User: The target is the bacterial bleomycin resistance protein.

Target sequence: MPSSPLVPELYVSEIGRSRRFYTGVLGFALLYDRPEERFAYLVREGAALMLEQPADPARTWLAGPLEPPYGRGVNLQIAAADLGPLHAAVLAAGAPLLLPLEERWYRRDSLLLGQRQFVVQDPDGYLLRFCQDLGSRPAPDGGG

Starting binder: NDFDPEFQQWLKNLLEIIQEEFGKPENAAEIEEMRQQAKGVKDDAQFEAATKRMHDFMKRKSQ

Computed backbone of the complex, before any changes:
């Protein structure tokens, strides 16, 4: 039974390559697949997504031609408990980083909220924005 | 041991990260088991099982 209320489906150019990247580098786990449909359902720390290599244009839902980079105008924000080991795996694999690892703290009322994030590009160009919640701390008084 | 060299390199990368970040003596036996599992990977199913174990280990130990 799926537990996520929103599950993106990403069309990919080659299912084996993408599936290995998501599981091997990004740490998604295969929940199930349908090899005859070139389809995989992946999960990571509660986030879910689907990968499918289209076979039949009549059974593929595309808003327009599918040309690299895929997913233009979309990035997927994915929460991760600790970006450190994940970011190291991404660097070691040489995957393109559109946004290098950064840490930002920004005000919400009397608190500063912290996050770490980076944006990596998958084999077809889909942008994955991994975010780590760093919690909060008291904001400095406004005198400065 | 001719499973795609790129994916073998990804397994080595994960093991190096695991050793550097979590190589304390209390983890040594579990890390050694992951190394032996990685040496045995010859197909996609074994690759996915090995990488899942390594990523689960890192997630568990990052607390």
């Amino acid at each position: 039974m799926p537990s996520s209320p929103l599950v993106p489906e990403l069309y990919v150019s080659e299912i084996g390559r993408s599936r290995r990247f998501y599981t091997g580098v990004l740490g998604f786990a295969l929940l199930y697949d349908r090899p005859e449909e070139r389809f995989a359902y992946l999960v990571r720390e509660g986030a879910a997504l689907m990968l499918e290599q289209p076979a039949d244009p009549a059974r593929t839902w595309l808003a327009g031609p599918l040309e690299p980079p895929y997913g233009r105008g979309v990035n997927l924000q994915i929460a991760a408990a600790d970006l450190g080991p994940l970011h190291a795996a991404v660097l070691a694999a040489g995957a393109p980083l559109l946004l290098p690892l950064e840490e930002r703290w920004y005000r919400r009322d009397s608190l500063l909220l912290g996050q770490r994030q980076f944006v990596v590009q998958d084999p077809d160009g889909y942008l994955l924005r991994f975010c780590q919640d760093l919690g909060s701390r008291p904001a400095p008084d406004g005198g400065g | 041991n001719d499973f795609d060299p790129e994916f073998q390199q990804w397994l080595k990368n994960l093991l190096e990260i695991i050793q550097e970040e979590f190589g304390k003596p209390e983890n040594a036996a579990e890390i050694e088991e992951m190394r032996q599992q990685a040496k045995g990977v010859k197909d996609d199913a074994q690759f996915e099982a090995a990488t899942k174990r390594m990523h689960d280990f890192m997630k568990r130990k990052s607390q």

Model: All structures and binding outcomes here are computed predictions, and none is measured.

User: What does F7V, in the binder's first helix, do in the opening round?

Model: It is predicted to impair binding. Both side chains touch target R20, but valine probably covers less of that long arginine than a flat ring does. The start remains the running best.

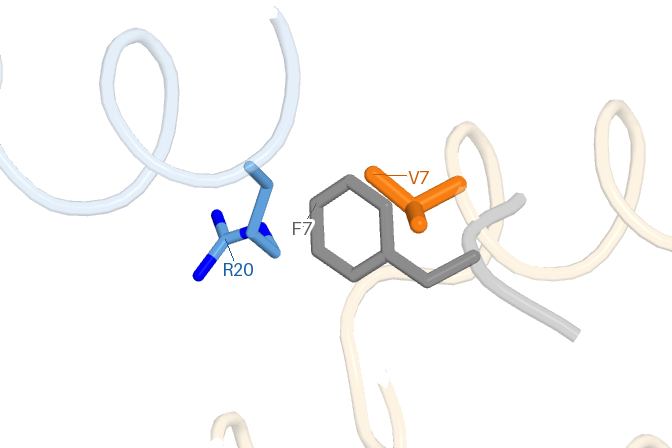
F7V beside target R20, with the old side chain gray, the new one orange and the target blue. Throughout, dashed lines are the polar contacts of just the one model drawn; some don't hold up in repeat predictions, and the text doesn't count them.

User: What about K59F, in the third helix?

Model: This design is more likely to bind, by the model. Lysine hydrogen-bonds to the target's G27 backbone but sits near the similarly charged R44. Phenylalanine rests against target D82 instead, and binder L14 gains contact with target A92. Relief from charge repulsion is a plausible cause. K59F joins the running best.

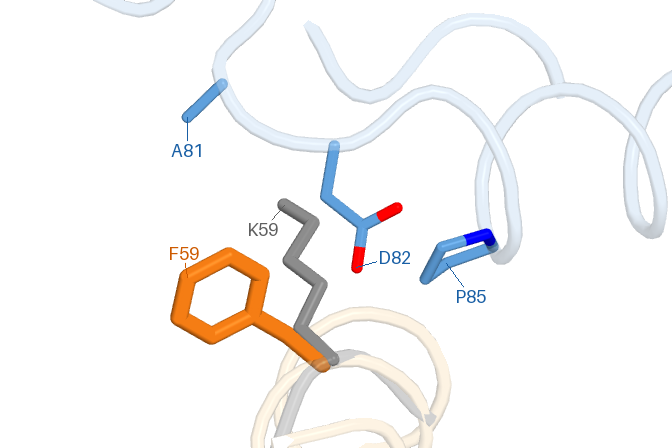
K59F near target A81, D82 and P85, with the old binder laid onto the new pose.

User: And D44E, in the same helix?

Model: Binding is predicted to be impaired, so D44 stays. Both acids form a salt bridge with target R20, and the longer glutamate also leans against it. The contacts do not explain the loss.

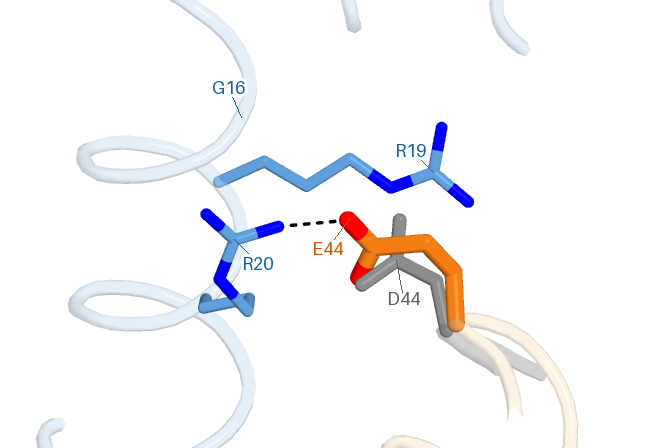
D44E with target G16, R19 and R20.

User: How does E6Q fare in the first helix?

Model: Predicted binding is about unchanged, and the swap is not kept. Glutamate only grazes target R17 here, and glutamine makes no lasting contact, so removing the charge probably costs little.

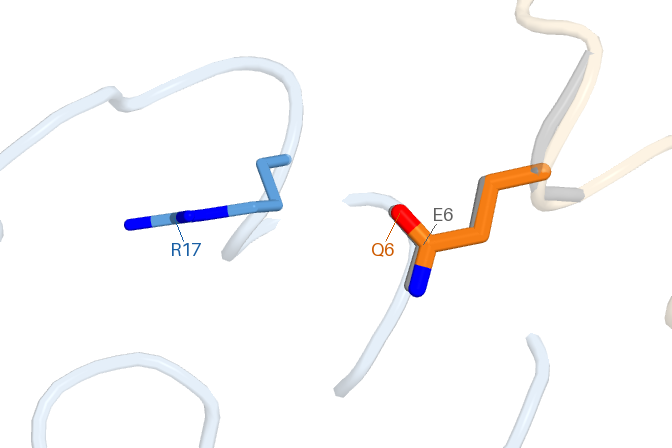
E6Q beside target R17.

User: Further along that helix, what does L14N do?

Model: It makes the design far less likely to bind, by the model. Leucine lies against target A89 and A92, which asparagine hardly reaches. Their methyl groups offer an amide no hydrogen bonds, so this patch seems to need a nonpolar partner. L14 stays.

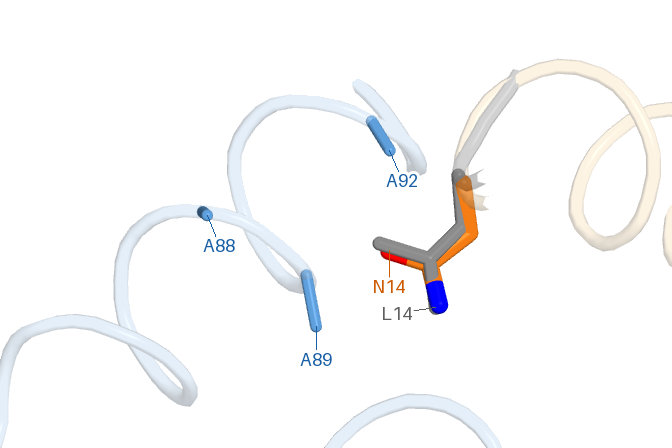
L14N with target A88, A89 and A92.

User: What happens with H55Y, in the third helix?

Model: The swap is predicted to improve binding. Histidine hydrogen-bonds to the target's G24 backbone and touches G27. Tyrosine bonds to the V25 backbone instead, keeps G27 and reaches target P85, L86 and A89. Its longer ring system may help by covering that nonpolar surface. The running best now carries H55Y and K59F.

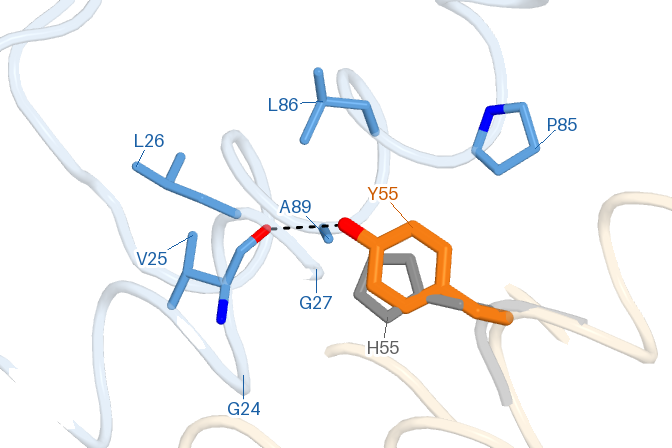
H55Y among target G24, V25, G27, P85, L86 and A89.

User: And F47A, also in the third helix?

Model: By the model, binding becomes much less likely. Phenylalanine covers target R20 and G24, while alanine keeps no steady contact. Binder E6 and F7 also lose target R17, and F7 loses target F21, suggesting that the ring helps seat the first helix too. F47 stays.

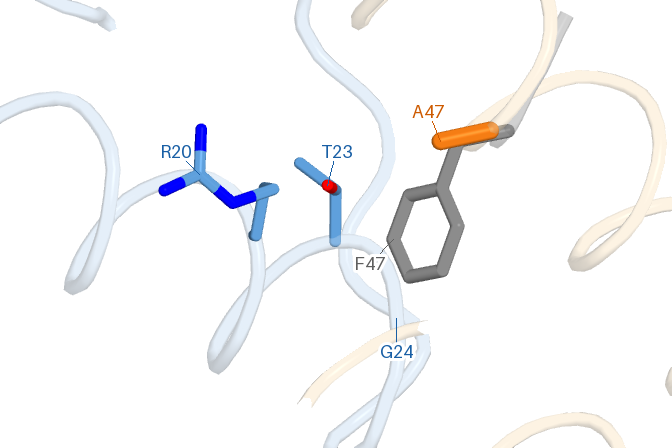
F47A with target R20, T23 and G24.

User: Suppose F7Y and F47V come with S62T, near the binder's end?

Model: Together they are predicted to impair binding severely, and are dropped. In the running best, F7 meets target R17, R20 and F21, F47 covers target R20 and G24, and S62 skims target D82 and P85. The variant cannot be placed reliably, so its contacts are unknown and no single swap takes the blame.

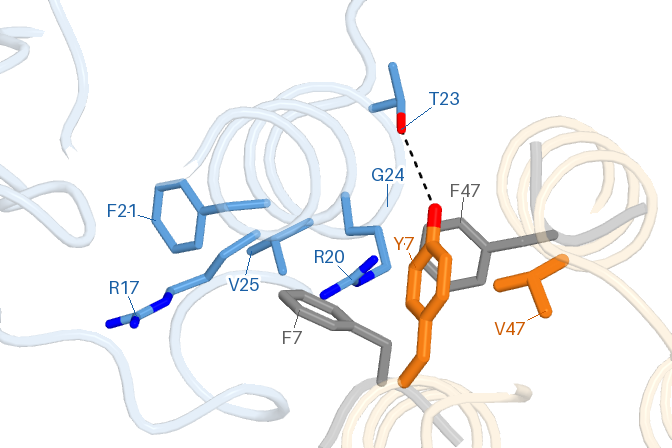
F7Y and F47V with target R17, R20, F21, T23, G24 and V25.

User: What does D44Y do alone?

Model: The design is far less likely to bind, by the model, and its placement is uncertain. Tyrosine cannot replace aspartate's salt bridge to target R20, and its bulk may fit poorly. Since glutamate also falls short, both charge and length seem to matter. D44 stays.

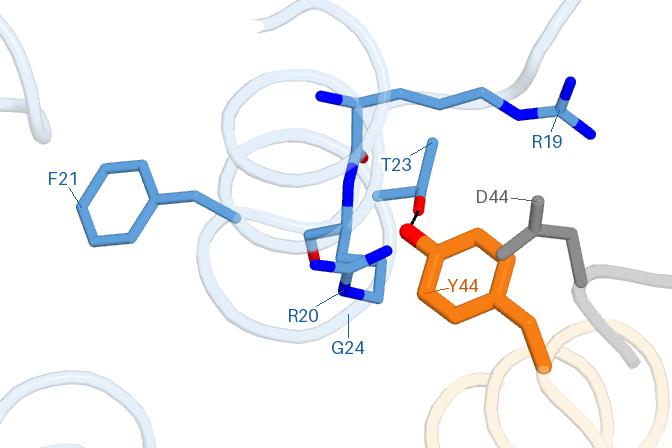
D44Y with target R19, R20, F21, T23 and G24.

User: How about F7Y, F47K and S62N in one round?

Model: This set is predicted to impair binding greatly and is discarded. The binder adopts a different pose, with none of the three new residues holding on to the target. Lysine may be repelled by target R20, where F47 used to lie, but this round does not isolate that effect.

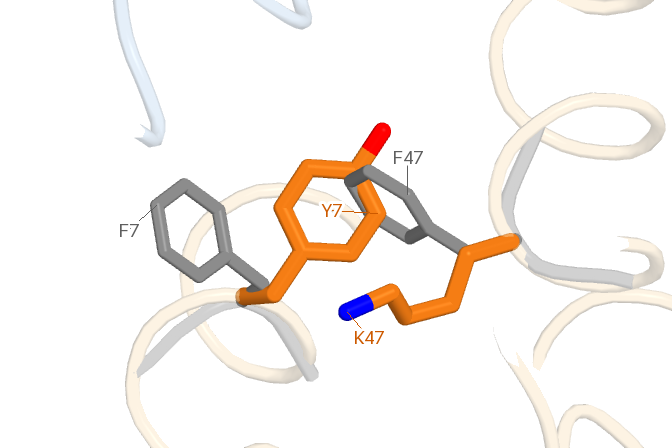
F7Y and F47K, with the old binder laid onto the new pose and no target residue drawn.

User: What if the first-helix swap W10Y accompanies Y55W and F59L?

Model: The result is about as likely to bind, by the model. Y10 keeps tryptophan's contacts with target G24, V25, A89, A92 and A93, moving its backbone hydrogen bond from A89 to G24. W55 bonds to the target's G24 and V25 backbones and trades A89 for L26, while L59 only brushes target P85. Other rings appear tolerable at 10 and 55, though gains and losses could cancel. The running best stands.

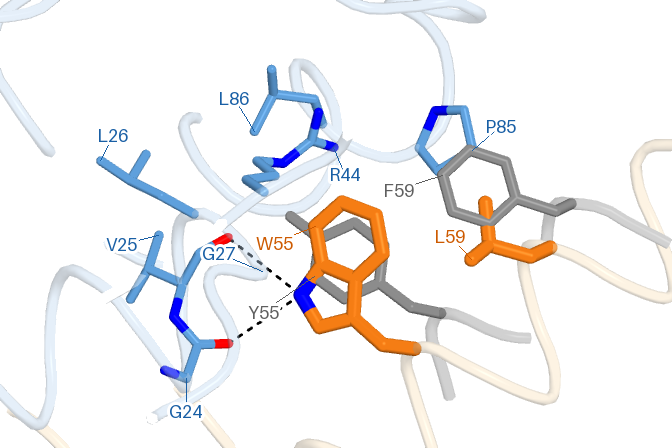
Y55W and F59L with target G24, V25, L26, G27, R44, P85 and L86.

User: And F59I by itself?

Model: Predicted binding hardly changes, so F59 stays. Phenylalanine now touches target D82 and P85, and isoleucine keeps only P85. This suggests that K59F helps more by removing lysine than by adding a ring.

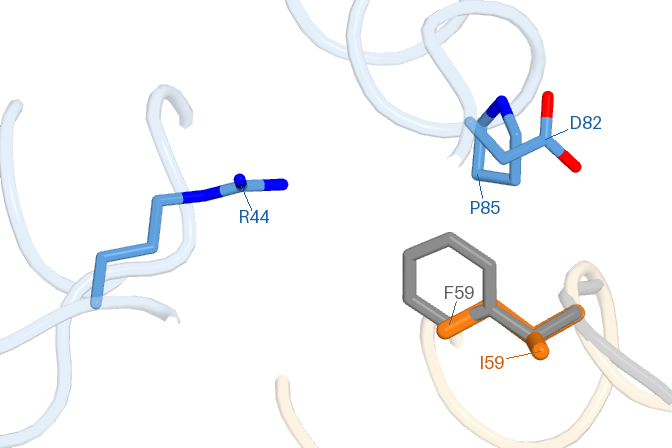
F59I with target R44, D82 and P85.

User: What comes of F47Q?

Model: It is predicted to impair binding sharply and is not kept. Glutamine loses target G24 and scarcely meets R20. Binder F3 and D4 also lose packing against R20, and binder E6 loses its salt bridge to target R17. A flexible amide seems a poor substitute for a broad ring.

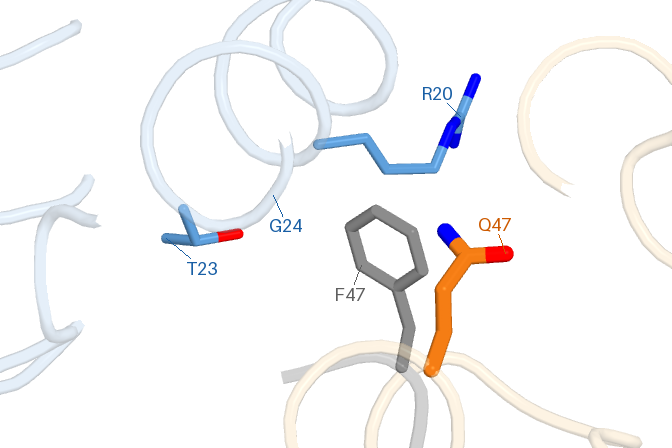
F47Q beside target R20, T23 and G24.

User: And F47E?

Model: Binding is far less likely, by the model, and no dependable pose emerges. Glutamate could in principle pair with target R20, but charge apparently cannot replace the ring's cover of R20 and G24. F47 stays.

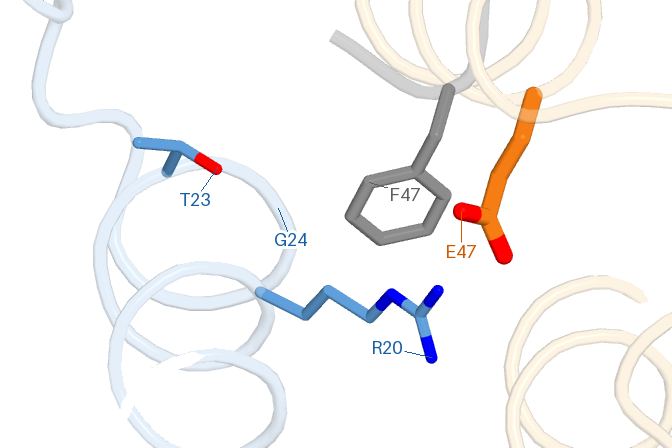
F47E beside target R20, T23 and G24.

User: Back in the first helix, what does W10V do?

Model: The model predicts that it greatly impairs binding. Valine keeps target G24 and V25 but loses A89, A92, A93 and the backbone hydrogen bond. The salt bridges from binder D4 and E6 disappear too, although binder I17 and K52 gain contacts. Valine is probably too short to span both stretches of target helix, and W10 stays.

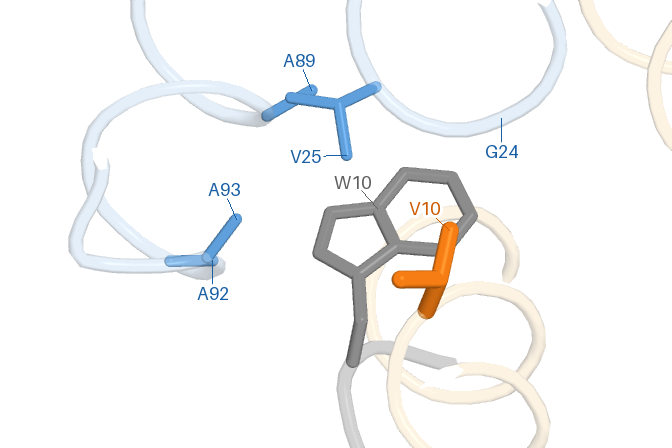
W10V with target G24, V25, A89, A92 and A93.

User: How do W10F, F47Y and Y55R fare together?

Model: They make the design more likely to bind, by the model. F10 spans the same target residues as tryptophan, without its hydrogen bond. Y47 keeps target R20 and G24 and adds a hydrogen bond to the R20 backbone. R55 gives up target P85, L86 and A89 and bonds to the backbones of T23 and G24 instead of V25, as suits arginine's hydrogen-bond donors. All three enter the running best, with no individual credit from this round.

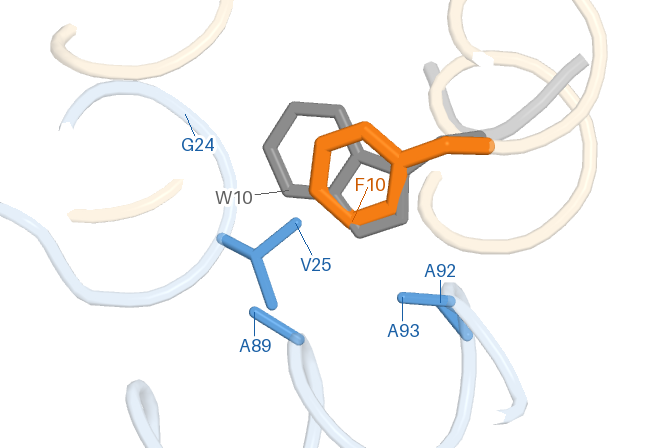
W10F with target G24, V25, A89, A92 and A93.

User: What about F7Y, D44Y and R55E on that design?

Model: The combination is predicted to impair binding heavily, gives no trustworthy pose and is dropped. Y44 cannot form the salt bridge to target R20, and E55 cannot donate arginine's hydrogen bonds. D44Y is already damaging alone, so the roles of the other swaps remain unclear.

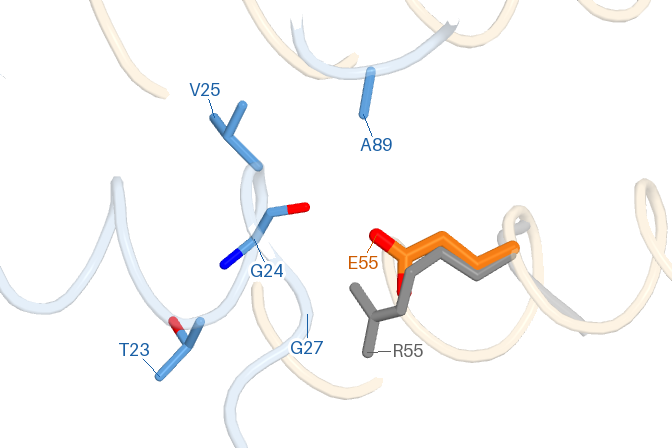
R55E near target T23, G24, V25, G27 and A89, with the variant laid onto the earlier design's pose.

User: What does the reverse swap Y47F show?

Model: It leaves the design about equally likely to bind, by the model. Phenylalanine loses the backbone hydrogen bond but still covers target R20 and G24. The hydroxyl thus seems dispensable, and the earlier gain probably comes from W10F, Y55R or both. The running best keeps Y47.

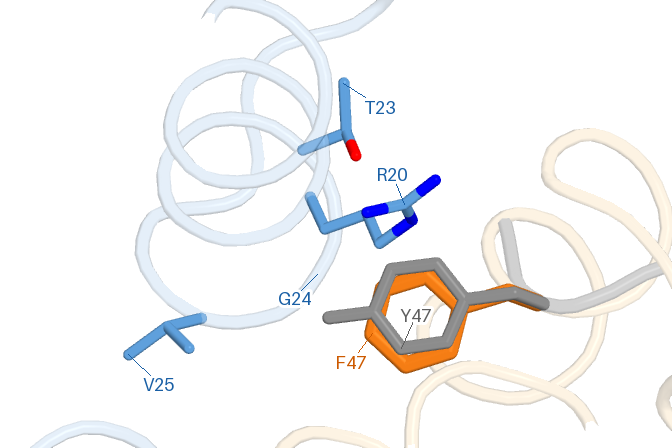
Y47F with target R20, T23, G24 and V25.

User: And F7L?

Model: Leucine is predicted to impair binding. It holds target R20 but loses R17 and F21, and binder D4 and E6 lose their salt bridges to the two arginines. As with valine, being nonpolar seems insufficient without the ring's shape. F7 stays.

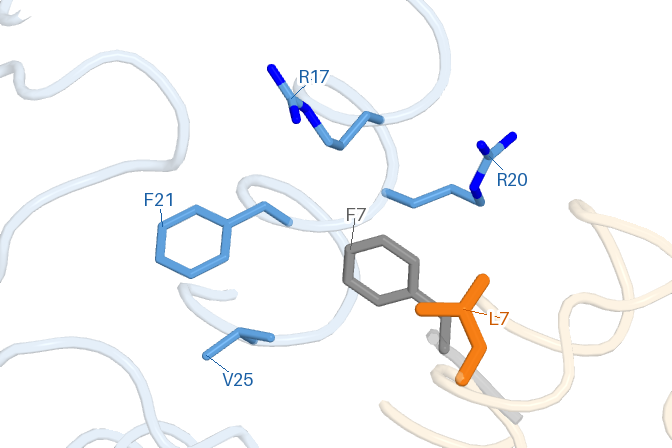
F7L with target R17, R20, F21 and V25.

User: Which design is best overall?

Model: The one carrying W10F, F47Y, H55R and K59F, which is far more likely to bind than the start, by the model, and has a confidently predicted interface.

Its sequence: NDFDPEFQQFLKNLLEIIQEEFGKPENAAEIEEMRQQAKGVKDDAQYEAATKRMRDFMFRKSQ

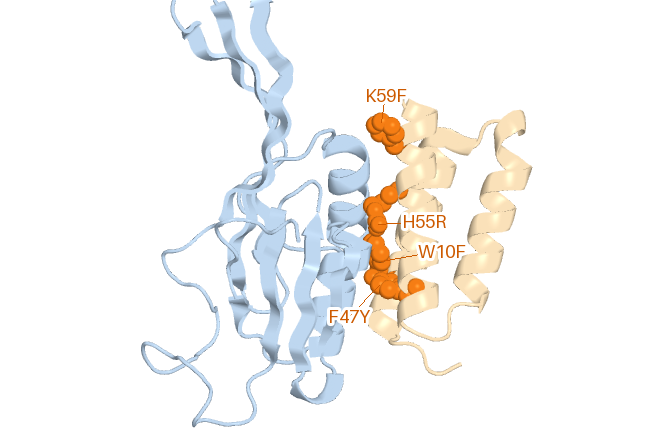
The whole final complex, with the target pale blue, the binder pale orange and side chains that differ from the start as orange spheres.

User: What does this target want from a binder?

Model: The predictions favor aromatic rings at binder positions 7, 10 and 47. Phenylalanine at 7 lies against target R17, R20 and F21. A ring at 10 reaches from target G24 and V25 to A89, A92 and A93, and phenylalanine or tyrosine at 47 covers target R20 and G24.

Around them, the model favors leucine at 14 against the target's alanines and a short acid, aspartate, at 44 for target R20. Position 55 suits a long side chain that donates hydrogen bonds to the target backbone, such as tyrosine or, alongside F10, arginine. At 59, nonpolar phenylalanine and isoleucine do about equally well.

The predictions argue against valine or leucine at 7, valine at 10, asparagine at 14, a longer side chain at 44, losing the ring at 47, and lysine at 59 beside target R44.